The site on this target, cobyrinic acid A,C-diamide synthase from Eubacteriales (possibly a single domain of it), mixes aromatic and aliphatic side chains with glycine-rich loops and exposed backbone. A binder has to cover the greasy surface while finding hydrogen-bond partners for the polar groups it buries. All structures and binding effects here come from computation, not measurement.

Target sequence: MLFSPVQDAVLPENIGGLYLPGGYPELYAKTLSENKTMLASIRQAVQAGLPTAAECGGFLYLGRSLEDADGKVWPMADVLPGDGIRVGRLVRFGYAEMTAKADSMLFCAGETLPIHEFHHWDSTANGTAFTACKNEKMQWECGFANENFYAGFPHLYWAGTPLPGRFVRAAERYSKTKG

Starting binder: NDEELLEKAKKRYREIKKLFDKHGIIIIVNPPREEVTDEEMVLNQSPAAFYEPGDKDAERLILEYLKRR

Here is the predicted structure of the unmutated complex.
Amino acid sequence: MLFSPVQDAVLPENIGGLYLPGGYPELYAKTLSENKTMLASIRQAVQAGLPTAAECGGFLYLGRSLEDADGKVWPMADVLPGDGIRVGRLVRFGYAEMTAKADSMLFCAGETLPIHEFHHWDSTANGTAFTACKNEKMQWECGFANENFYAGFPHLYWAGTPLPGRFVRAAERYSKTKG
Amino acid sequence: NDEELLEKAKKRYREIKKLFDKHGIIIIVNPPREEVTDEEMVLNQSPAAFYEPGDKDAERLILEYLKRR
């Protein structure tokens, strides 16, 4: 099911998970911020353990605040500590590999999976759950993760990988715990 | 070619969306600035998800889309 946080007041009932791909929230920061009931609905659901995967713009939406294209700053969902800041150029652009430091919803400790970064924004808190390696000389830390959660600037490759199955297993566990 | 690459990505999206729908996993999207299909909207907001890792043609296609925004 596709769902837009711009117009609806709260999340649907009886859901098993959230996927926040990118969405370019910097283009909608004011509108997203003014939908306070949706921000609260998402924050409460994520904090309650709803399985969540958020990439790039989705990661920024879950942060504390977001700078829009005009330089104005808007509160976001406040699930994560970082502030989204405009850089005005591509940051860490391209294909890389990401290694998980610990087991989590989508990743096994020590596992290396492909990622792609594609953003003109950065964050004051990018997380430390993973190490990313773009080239032989370029490495950085990124992402937040736990048993019900992934969020970070890295876009993930879902098709043809274990990630959809792992996400579904988390959604199944969550539904059983709720019911 | 780009059309074949896009159509393959759409097929992969449909397969994953069916799986997500069965398990109540919702996909959060923001409205596009231009009128596009639901599939195109998700692909444009998920630049890696439905492509082969490291595909340079996919990378170029996504970058060219961003330039139009």

The first mutant carries I25L, in the binder's strand, where isoleucine rests against target G17, F167, V168 and A171. Relative to the starting design, predicted binding persists unchanged. Leucine meets the same residues, so the patch seems to accept either branching pattern. The replacement is not kept.

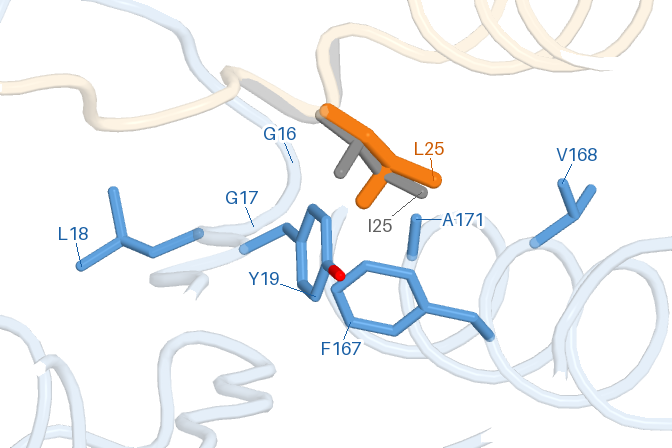
I25L (old side chain gray, new orange) with target residues in blue, including G17, F167, V168 and A171. Dashes in these pictures mark polar contacts in a single prediction; the text counts only contacts that most of the models share.

P47H changes a binder loop proline that lies against target F118 and H155. One would expect this mutant to bind just as tightly as the starting design. Histidine hydrogen-bonds to target Y24 and H155 but leaves F118, perhaps an even trade of nonpolar for polar contact. Proline stays.

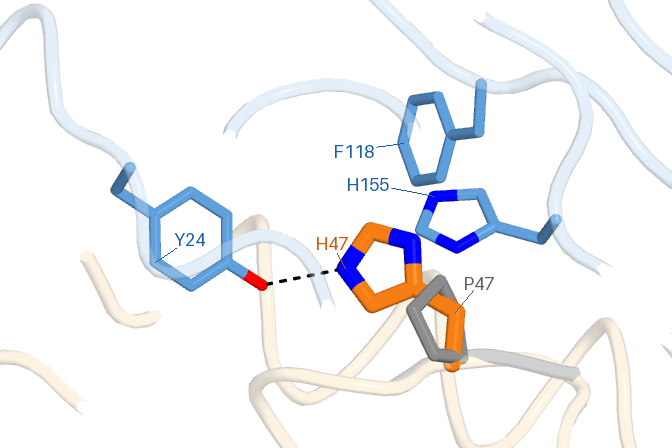
P47H with target Y24, F118 and H155.

I28L alters a strand residue that touches target F3, P5 and L20 and pairs with the backbone of Y19. Its status is predicted affinity retained from the starting design. Leucine keeps all this and reaches target L18 and I42, but the wider contact brings no evident gain, and it is set aside.

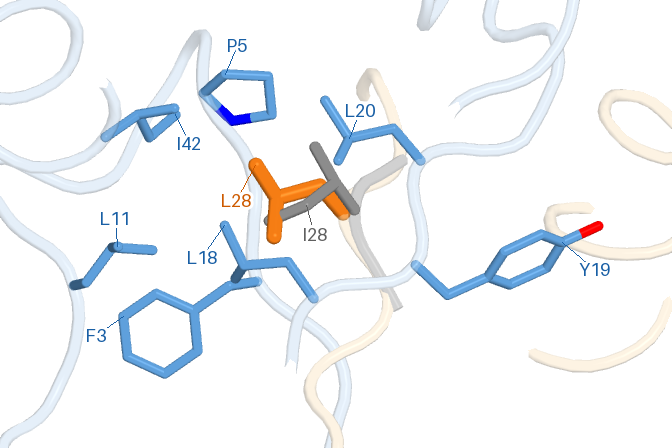
I28L with target F3, P5, L18, Y19, L20 and I42.

Y65W enlarges a ring in the binder's third helix that leans on target Y24. If tested, it should come out level with the starting design. Tryptophan finds no lasting partner on the target, which suggests that the tyrosine contact contributes little. The starting design stands.

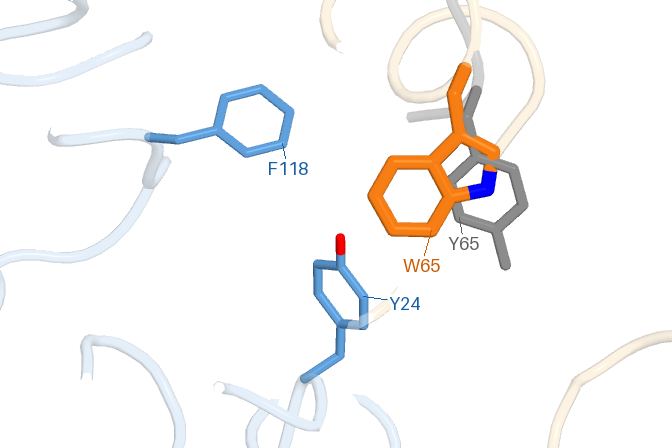
Y65W with target Y24 and F118.

Q45L sits in the second helix, where glutamine touches target G23 and Y24 and makes a backbone hydrogen bond to G22. Relative to the starting design, predicted binding improves. Leucine keeps that bond and turns to target P21, while contacts shift along binder residues 30 to 32. A hydrocarbon side chain probably suits the proline ring and is cheaper to bury than an amide. This becomes the best design so far.

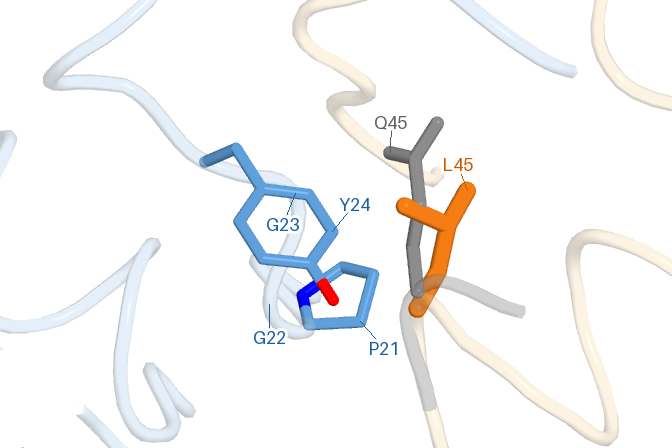
Q45L with target P21, G22, G23 and Y24.

R33K replaces a loop arginine that touches target L2 and F3, hydrogen-bonds to Q7 and forms a salt bridge with D8. The mutant is expected to bind as tightly as the best design so far. Lysine holds only the L2 contact and a backbone bond to Q7, so the salt bridge, perhaps weakened by water, appears dispensable. Arginine remains.

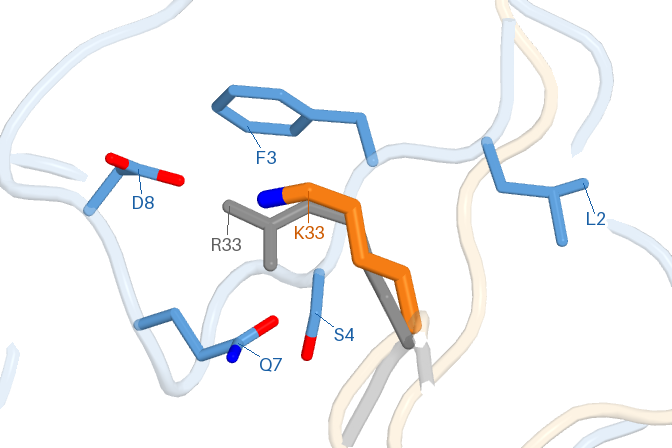
R33K with target L2, F3, S4, Q7 and D8.

Y51A removes a loop ring that only grazes target Y157. Here predicted affinity is diminished versus the best design so far. Alanine is just as marginal, though binder E59 loses target F93 and H116. The contacts at position 51 do not explain the result; the tyrosine may support the binder's own shape, and it is retained.

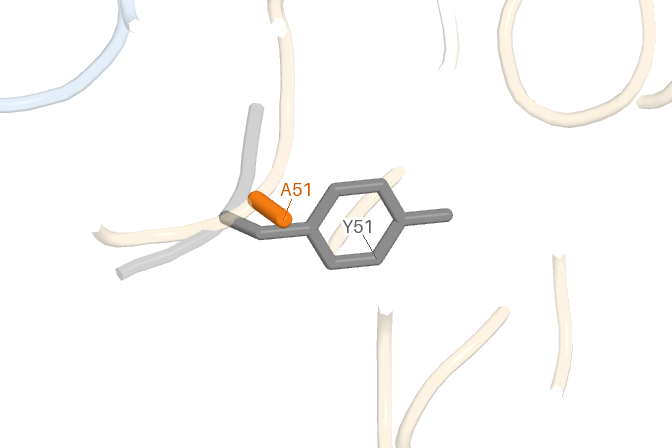
Y51A, with no target residue close enough to be drawn.

A48I adds bulk to a loop position beside target H155 and Y157. If tested, it should finish even with the best design so far. Isoleucine also reaches target H116, but binder A49 loses its backbone bond to target L156, and binder L45 leaves target P21. Gains and losses may cancel, and alanine stays.

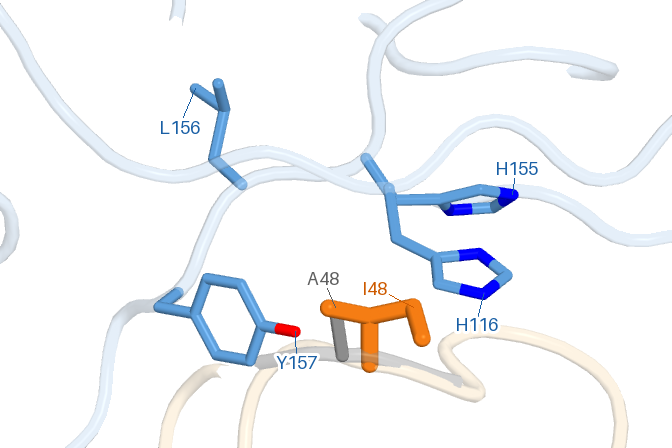
A48I with target H116, H155, L156 and Y157.

L45Y puts a ring in place of the leucine that touches target P21 and bonds to the G22 backbone. Predicted binding is unchanged relative to the best design so far. Tyrosine preserves both interactions and adds target G23, consistent with a position that favors nonpolar surface of either shape. Leucine carries forward.

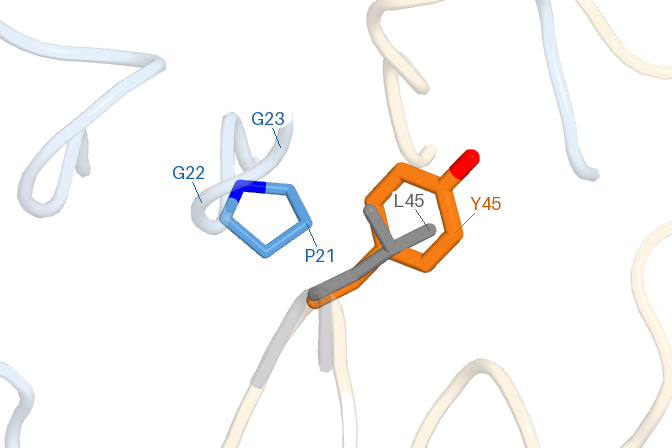
L45Y with target P21, G22 and G23.

N30L changes a loop asparagine just past the strand, which touches target P25 and bonds through its backbone to S4. One would expect this mutant to bind more tightly than the best design so far. Leucine gives up the S4 bond and settles among target P5, P25, G57 and Y61, a largely nonpolar pocket that probably suits it better than an amide. Binder P31 and E35 also gain contacts with target Y28, and binder M41 with target P21. N30L joins Q45L in the best design so far.

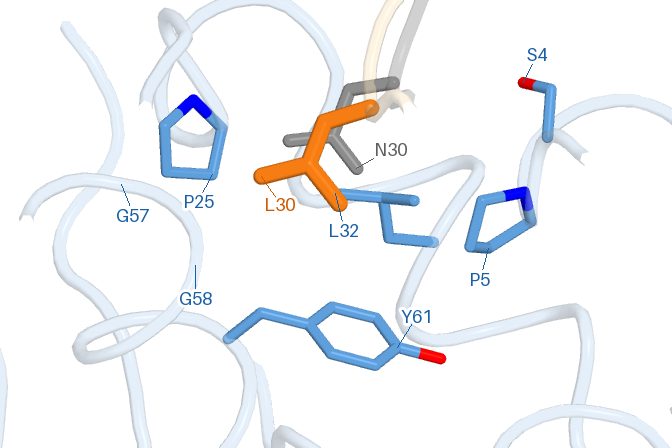
N30L with target S4, P5, P25, G57 and Y61.

L19M lies in the first helix, where leucine touches target V168. Modelled affinity stays at that of the best design so far. Methionine extends to target P164 as well, perhaps paying for the extra reach with its greater flexibility. It is not adopted.

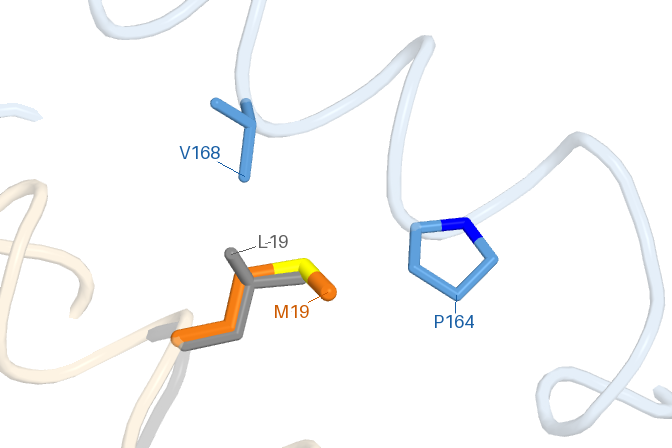
L19M with target P164 and V168.

A48S gives a hydroxyl to the alanine next to target H155 and Y157. In a test it should come out level with the best design so far. Serine swaps H155 for H116 and hydrogen-bonds to the target's L156 backbone. With isoleucine also neutral, the position seems tolerant in both size and polarity. Alanine again stays.

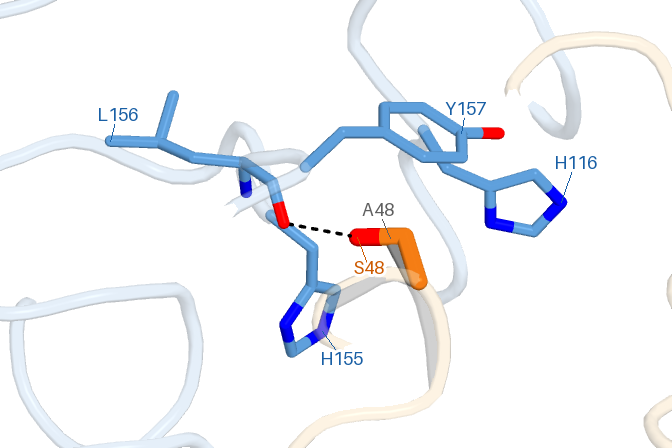
A48S with target H116, H155, L156 and Y157.

V29A trims a loop valine that touches target L2 and S4 and makes backbone bonds to F3 and S4. Predicted binding holds steady relative to the best design so far. Alanine loses the packing but keeps the bonds, suggesting that the main chain does the work here. The replacement is not carried forward.

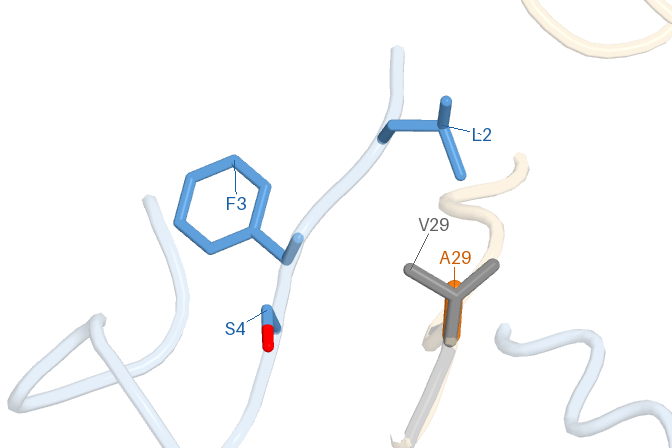
V29A with target L2, F3 and S4.

I25M returns to the strand isoleucine facing target G17, F167, V168 and A171. One would expect it to bind just as tightly as the best design so far. Methionine covers the same patch, although binder G24 loses its backbone bond to target G17. As with leucine, a similarly sized hydrophobic group seems sufficient, and isoleucine remains.

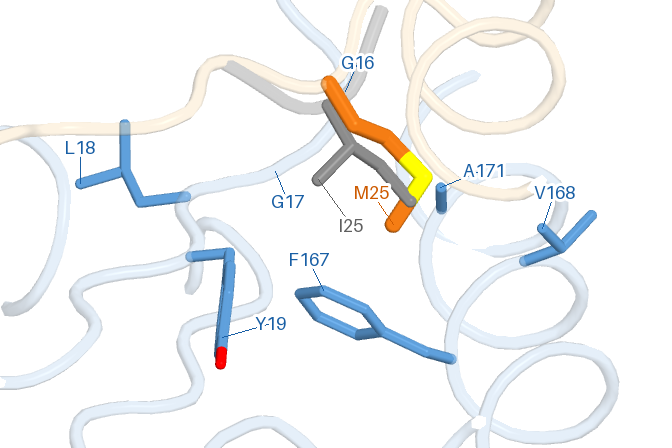
I25M with target G17, F167, V168 and A171.

E59I removes a charge from the third helix, where glutamate lies against target F93. Predicted affinity is retained from the best design so far. Isoleucine touches target H116 instead, apparently exchanging one modest contact for another. It is not kept.

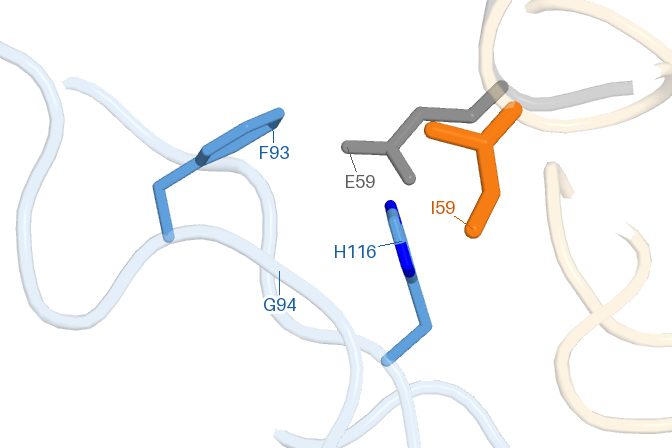
E59I with target F93, G94 and H116.

L63W enlarges a leucine in the same helix that meets target F93 and F118. If tested, it should match the best design so far. Tryptophan adds target L90, but binder E59 and I62 lose target F93 and F118 respectively, so the ring may simply take over surface its neighbors covered. Leucine stays.

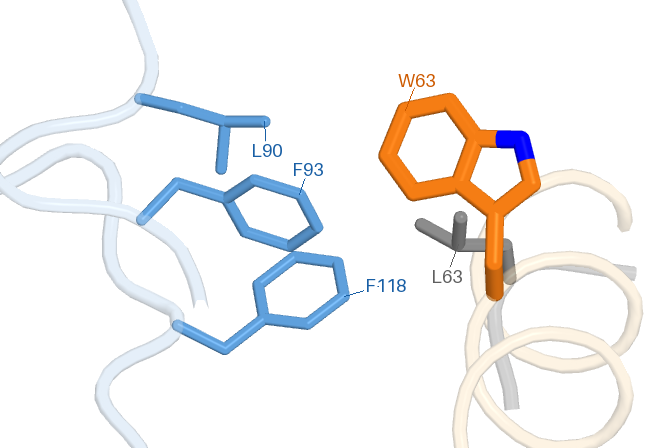
L63W with target L90, F93 and F118.

P32E replaces a loop proline that sits against target V6 and Y28. Relative to the best design so far, predicted binding deteriorates. Glutamate touches only target Q7, while binder V29, E35 and M41 lose interactions with target S4, Y28 and P21 respectively. Proline probably supplies both a nonpolar face and the stiffness that positions this loop, and it is retained.

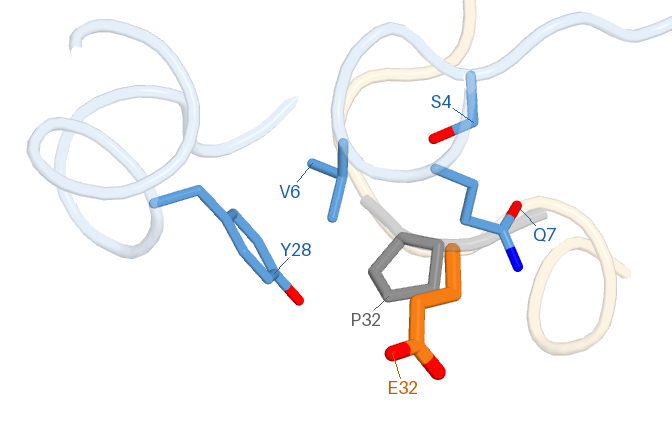
P32E with target S4, V6, Q7 and Y28.

The best design overall carries Q45L and N30L. Its interface is modelled with confidence, and it is predicted to bind far better than the starting design.

Final binder: NDEELLEKAKKRYREIKKLFDKHGIIIIVLPPREEVTDEEMVLNLSPAAFYEPGDKDAERLILEYLKRR

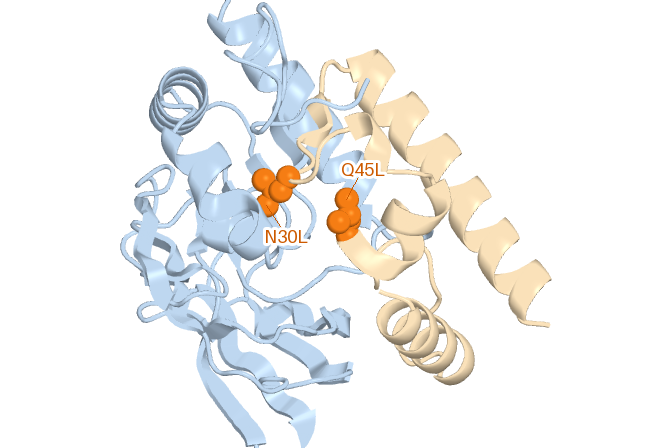
The final complex, with the target pale blue, the binder pale orange and the side chains that differ from the start as orange spheres.

For this target, the predictions favor nonpolar side chains over amides at two binder positions: leucine at 30, in the pocket of target P5, P25, G57 and Y61, and leucine or tyrosine at 45, against target P21. These build on binder residues 24 to 29, whose backbone pairs with target G16, G17, Y19 and F3, with medium-sized hydrophobic groups at 25 and 28. Binder F20, against target Y19, W158 and F167, and the backbone bonds from binder A49 to target L156, W158 and A159 also feature in the modelled interface, though neither residue is varied.

The predictions also favor keeping binder P32 against target V6 and Y28, and keeping binder Y51 despite its scant contact; glutamate at the former and alanine at the latter are the replacements to avoid. Extra bulk at binder positions 48, 63 and 65, or added hydrogen bonds at 47 and 48, brings no predicted gain.